# Tuning an antibody Fv against a GYD domain protein

The target is a GYD domain-containing protein from Methanotrichaceae.

Target sequence: MKNYIMLTTLTEEGSRTVKNQPERILQVNKAVESWGAKIVGQYALFGPYDFLTLLQADDDMTILKIAAELGSRGTLKTMTLPAVTIDEFVKGISE

Starting Fv, with heavy (H:) and light (L:) chains each numbered sequentially: VH: QVQLVQSEAEVKKPGSSVKVSCKASGGKFDFAFVSWVRQAPGQGLEWMGGIFALTDDTNYAQKFQGRVTITADKSTSTAYMELSSLRSEDTAVYYCARSRDWFLLPDYFALIYWGQGTLVTVSS VL: DIQMTQSPSSLSASVGDRVTITCRASQSIDIDLNWYQQKPGKAPKLLIYAADKLESGVPSRFSGSGSGTDFTLTISSLQPEDFATYYCQQTLSTPFTFGQGTKVEIK

All structures and binding changes described here are computed predictions, and none has been measured.

## Round 1

Q: What does W to Y at position H:102, in CDR-H3, do to the starting design, our first reference?

A: It is expected to reduce affinity sharply. H:W102 rests against target residues V28, W35, L70 and R73 and hydrogen-bonds to T75 (unprefixed residues are always the target's). The variant cannot be placed reliably, perhaps because tyrosine's smaller ring cannot span this patch.

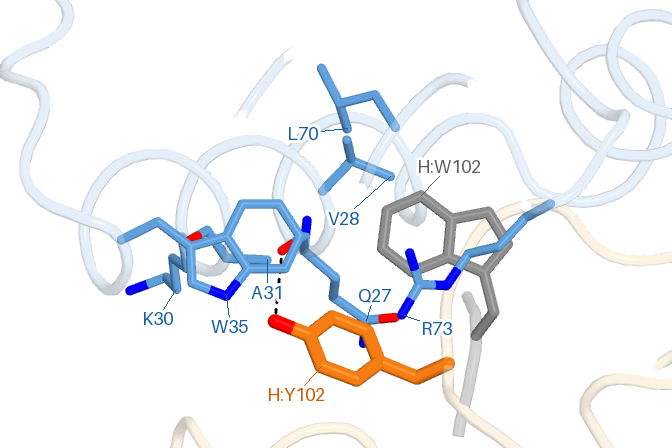
W to Y at H:102 near V28, W35 and L70, with the old side chain gray, the new one orange and target residues blue. Here and below, any dashes link polar atoms that lie close in one sampled model; some don't hold up in repeat predictions, and the text doesn't count them.

## Round 2

Q: How does F to L at position H:31, in CDR-H1, fare?

A: Predicted affinity is about the same, so the reference stands. Phenylalanine touches A31 and W35, while leucine keeps only W35. A new salt bridge from H:K28 to E69 may offset this and the loss of light-chain contacts with R16 and Q21.

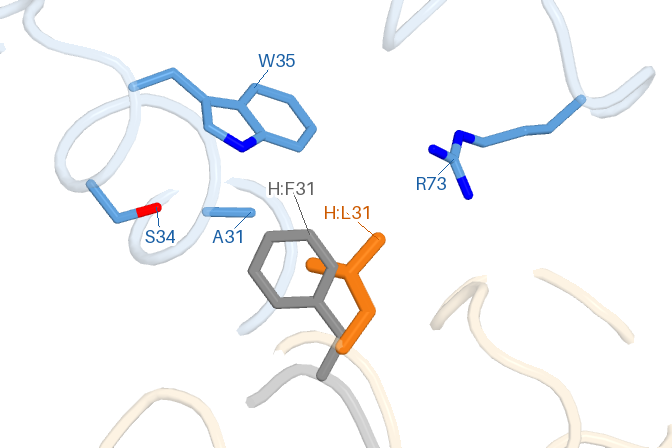
F to L at H:31, beside A31 and W35.

## Round 3

Q: What follows from P to G at position H:106, in CDR-H3?

A: The calculation strongly disfavors it. Proline lies against E13, and the glycine variant has no dependable pose. Glycine removes the side chain and frees the backbone, which may loosen the loop.

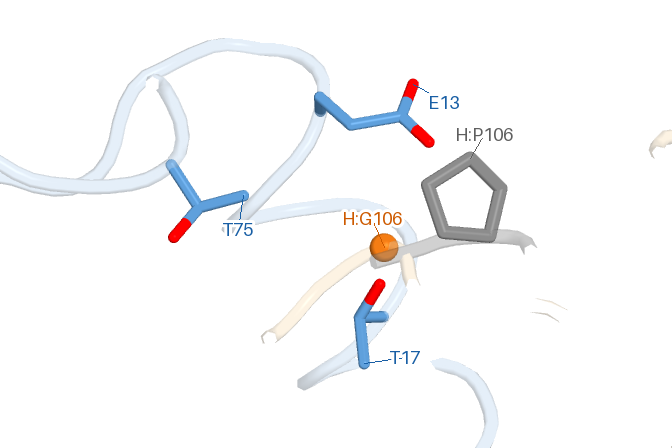
P to G at H:106, with E13, T17 and T75.

## Round 4

Q: What about W to D at position H:102?

A: The modelled interaction gets weaker, and the pose becomes uncertain. A short, charged aspartate is probably a poor replacement for the broad ring that covers V28, W35 and L70, even with positive R73 nearby.

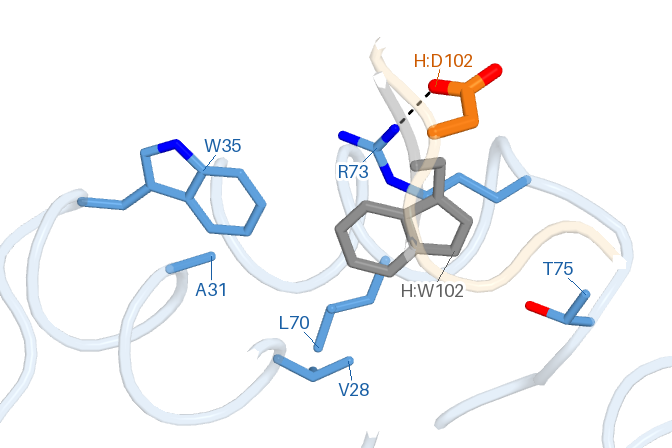
W to D at H:102, among V28, W35, L70 and R73.

## Round 5

Q: How do D to E at position H:101 and I to S at position L:31 fare together?

A: The pair is less likely to bind, by the model. H:D101 in CDR-H3 has no consistent target contact, while L:I31 in CDR-L1 leans on R16. Serine offers less nonpolar surface, but with no reliable pose and two substitutions, the cause stays open.

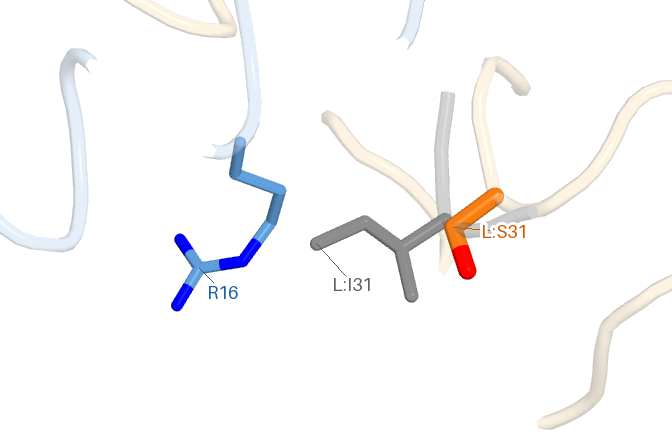
I to S at L:31, next to R16.

## Round 6

Q: What happens with P to L at position H:106?

A: Expected affinity falls steeply. Proline's contact with E13 gives way to an unresolved pose. Since glycine also fares badly, the loop may need something neither supplies, such as a restrained backbone or a polar interaction.

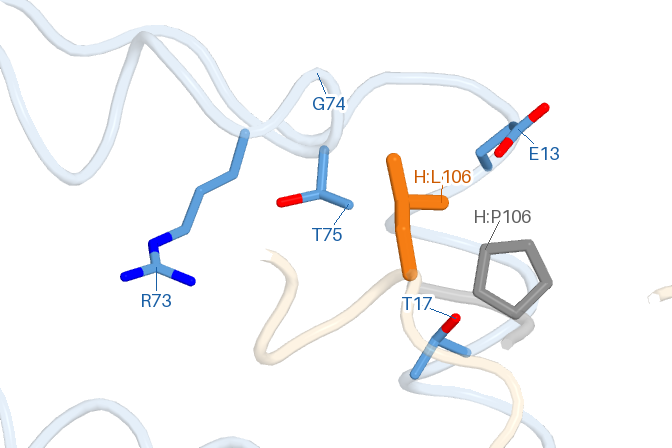
P to L at H:106, near E13, R73 and T75.

## Round 7

Q: What is the effect of L to K at position H:104, in CDR-H3?

A: The modelled interaction becomes much weaker. Leucine nestles against R24, V28 and T75, with its backbone hydrogen-bonded to T17. The lysine variant has no trustworthy placement, plausibly because a charge is costly in this sheltered spot beside R24.

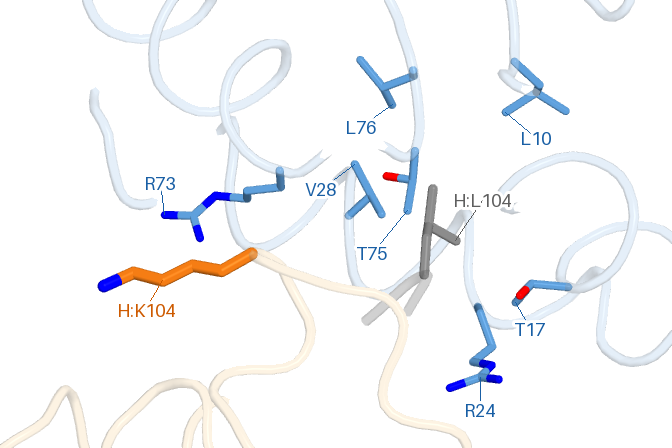
L to K at H:104, overlaid on the reference pose with T17, R24, V28 and T75.

## Round 8

Q: And F to N at position H:103, in CDR-H3?

A: By the model, binding is far less likely. Phenylalanine covers Q27 and V28 and makes a backbone hydrogen bond to R24. The variant's pose is uncertain, and small, polar asparagine probably cannot replace the ring's packing.

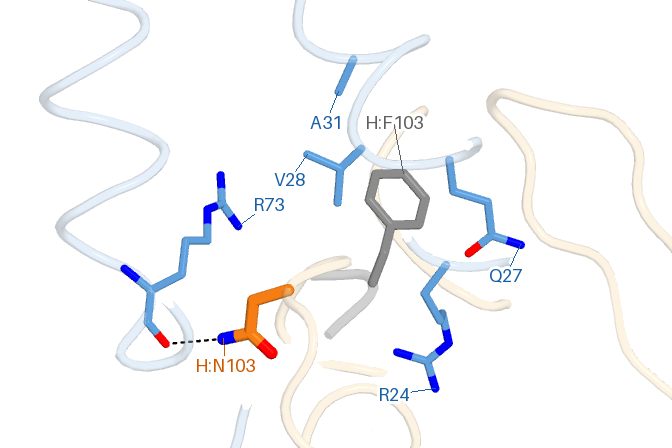
F to N at H:103, with R24, Q27 and V28.

## Round 9

Q: What comes of P to D at position H:106 with F to Y at position H:109, both in CDR-H3?

A: The pair is expected to enhance affinity and becomes the reference. The pose shifts. Where proline touched E13, H:D106 lies against R73 and T75 and forms a salt bridge with R73. H:Y109 keeps phenylalanine's contact with R24. H:L105 gains contacts with T17, while H:W102 leaves V28 and L70. The charge pairing plausibly helps, but this round cannot separate the two substitutions.

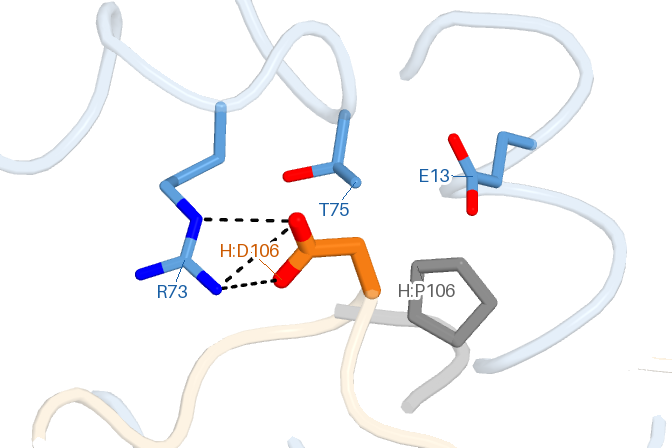
P to D at H:106 near E13, R73 and T75, with the earlier binder overlaid on the variant's pose.

## Round 10

Q: How does W to D at position H:102 fare in this reference?

A: It is heavily disfavored by the calculation. Tryptophan now rests only on W35, yet replacing it again leaves no reliable pose. The large ring seems to matter even with fewer contacts.

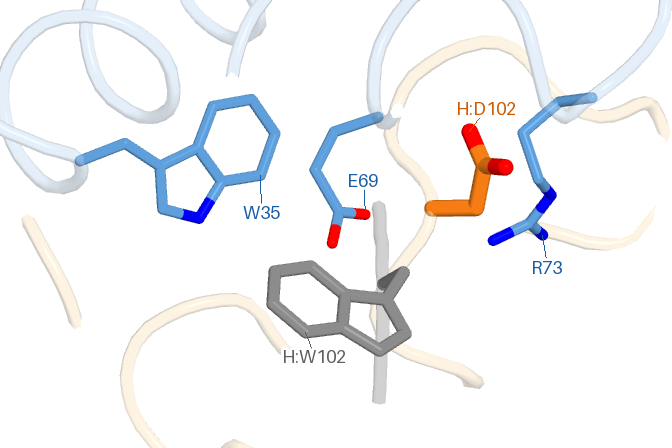
W to D at H:102, overlaid on the reference pose with W35, E69 and R73.

## Round 11

Q: What does L to S at position H:105, in CDR-H3, do?

A: The modelled interaction gets stronger, and this design is the new reference. Leucine touched T17, V18, R24, V28 and T75, with a backbone hydrogen bond to T17; serine makes only a backbone hydrogen bond to R24. The pose shifts again, returning H:W102 to V28 and L70, while H:D106 trades its R73 salt bridge for one with R16. A smaller side chain may give the loop room to settle.

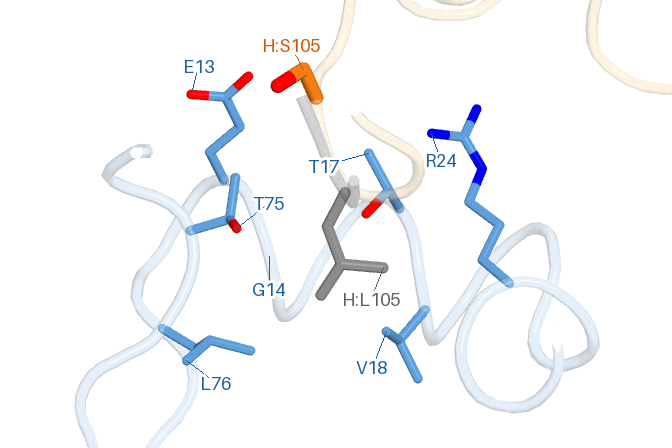
L to S at H:105, with T17, V18, R24 and T75.

## Round 12

Q: What if H:106 reverts, with D to P at that position?

A: A large loss of affinity is predicted. Proline still touches E13 but lacks aspartate's backbone hydrogen bond to it and the salt bridge with R16. H:W102 also loses W35. This isolates aspartate's value in the current loop, where its polar bonds apparently outweigh sitting near the negative E13.

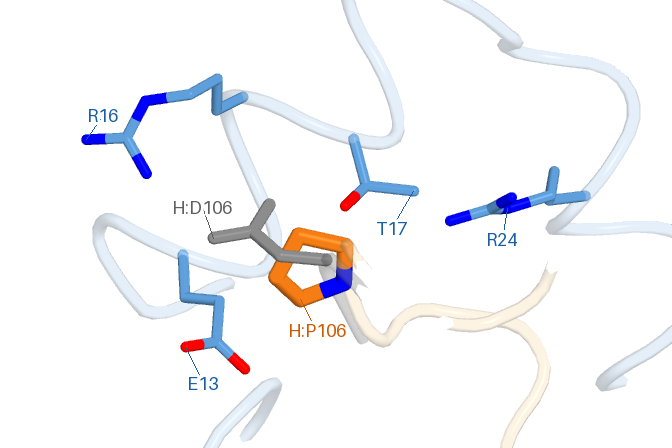
D to P at H:106, beside E13 and R16.

## Round 13

Q: How do S to R at position H:105 and D to T at position L:32, in CDR-L1, fare?

A: Together they are expected to reduce affinity. Arginine keeps the backbone bond to R24, adds one to T17 and forms a salt bridge with E13, but H:W102 loses its packing against T75. Both residues at L:32 only graze N20. Added bulk or the lost negative charge could be responsible; the contacts do not settle it.

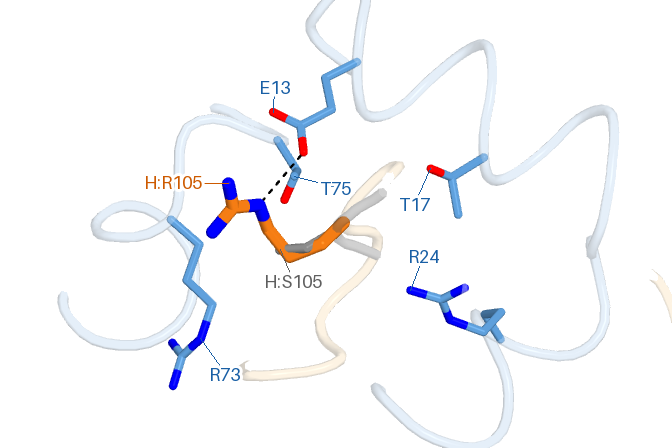
S to R at H:105, with E13, T17 and R24.

## Round 14

Q: What does F to N at position H:103 do in the current loop?

A: The model again makes binding much less likely. Asparagine keeps the backbone bond to R24 but exchanges Q27 and V28 for R73. Neighboring H:W102 loses W35 and T75, suggesting that phenylalanine also helps seat the tryptophan.

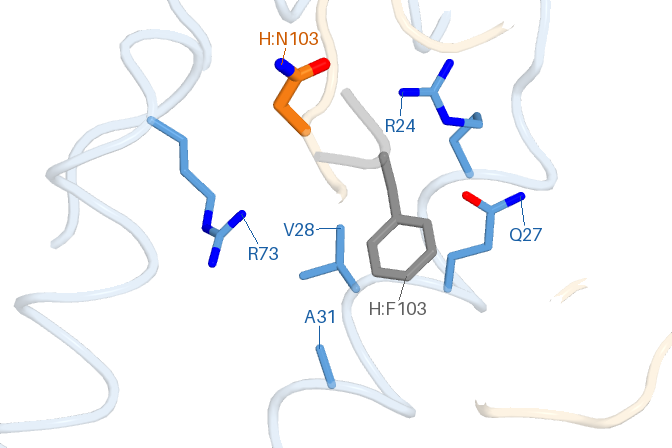
F to N at H:103, near Q27, V28 and R73.

## Round 15

Q: What is the result of K to R at position H:28, in CDR-H1?

A: The calculation favors it, and it is carried into the reference. Lysine sat close to the positive R73, whereas arginine just brushes W35. Relief of repulsion may contribute, although arginine is positive too and its contact is slight.

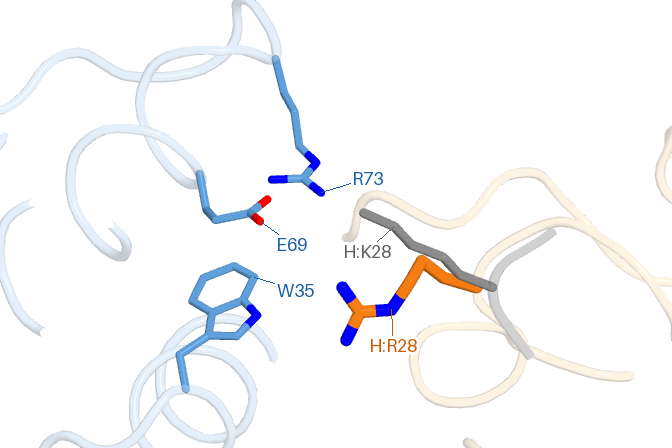
K to R at H:28, with W35, E69 and R73.

## Round 16

Q: What about L to D at position H:104 with D to E at position L:32?

A: The modelled interaction weakens greatly, and the pose is unresolved. In the reference, H:L104 fits against R24, V28 and T75, and L:D32 forms a salt bridge with R16. The lysine result suggests that H:104 tolerates charge poorly, but the longer glutamate may also contribute.

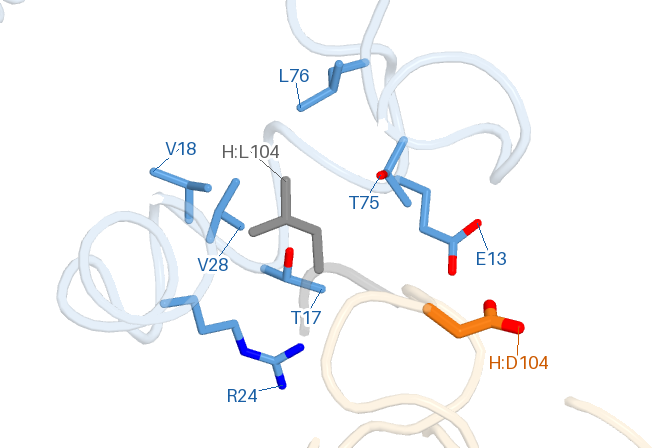
L to D at H:104, overlaid on the reference pose with T17, R24, V28 and T75.

## Round 17

Q: How do W to D at position H:102 and F to D at position H:103 fare?

A: They are expected to reduce affinity drastically, and no reliable pose emerges. The two rings cover Q27, V28, W35, L70, R73 and T75. Adjacent negative charges probably suit this largely uncharged surface poorly, consistent with the single substitutions at both positions.

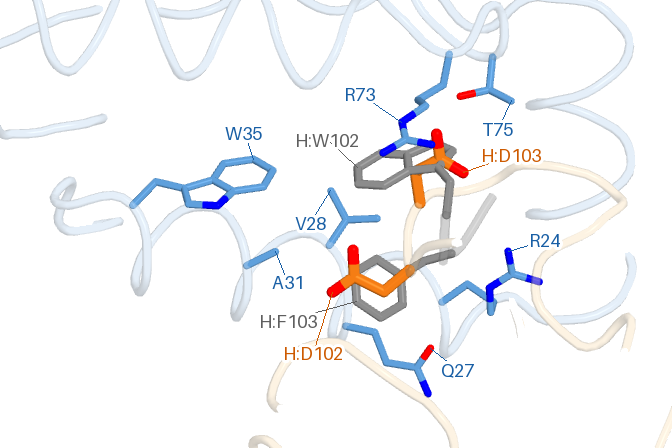
W to D at H:102 and F to D at H:103, with Q27, V28, W35 and T75.

## Round 18

Q: What happens with R to I at position H:28?

A: The calculation disfavors it by a wide margin. Arginine only skims W35, and isoleucine makes no lasting contact. So small a difference does not explain the drop.

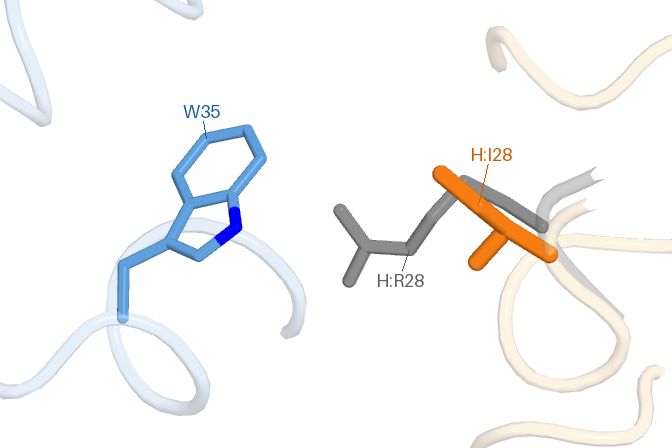
R to I at H:28, beside W35.

## What the target wants

The best design is the reference from round 15, carrying H:R28, H:S105, H:D106 and H:Y109 with the light chain unchanged. Its predicted binding is far better than the start's, and its interface is modelled with moderate confidence.

Final sequence: VH: QVQLVQSEAEVKKPGSSVKVSCKASGGRFDFAFVSWVRQAPGQGLEWMGGIFALTDDTNYAQKFQGRVTITADKSTSTAYMELSSLRSEDTAVYYCARSRDWFLSDDYYALIYWGQGTLVTVSS VL: DIQMTQSPSSLSASVGDRVTITCRASQSIDIDLNWYQQKPGKAPKLLIYAADKLESGVPSRFSGSGSGTDFTLTISSLQPEDFATYYCQQTLSTPFTFGQGTKVEIK

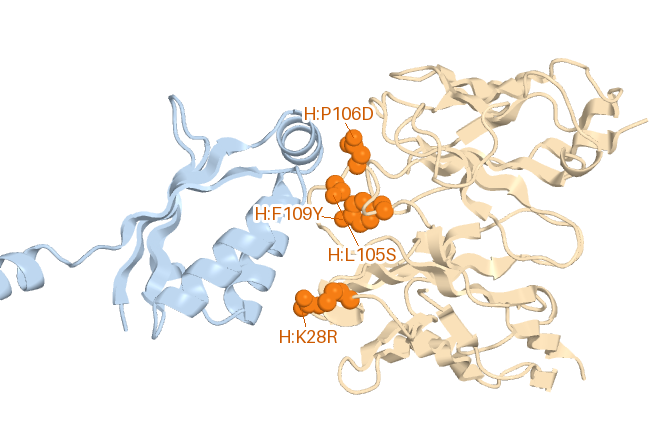
The final complex, with the target pale blue, the binder pale orange and side chains that differ from the start as orange spheres.

The predictions favor a hydrophobic CDR-H3 core: tryptophan at H:102 against V28, W35, L70, R73 and T75, phenylalanine at H:103 over Q27 and V28, and leucine at H:104 against R24, V28 and T75. Beside it, they favor small serine at H:105 and aspartate at H:106, paired with R16. H:Y109 touches R24, though its own contribution is untested.

At the edges, arginine is preferred at H:28, and either phenylalanine or leucine serves at H:31. L:D30 and L:D32 pair with R16, while the CDR-L3 backbone hydrogen-bonds to Q21.

The calculations argue against charged or smaller polar replacements at H:102 to H:104, against glycine, leucine or proline in preference to aspartate at H:106, and against isoleucine at H:28.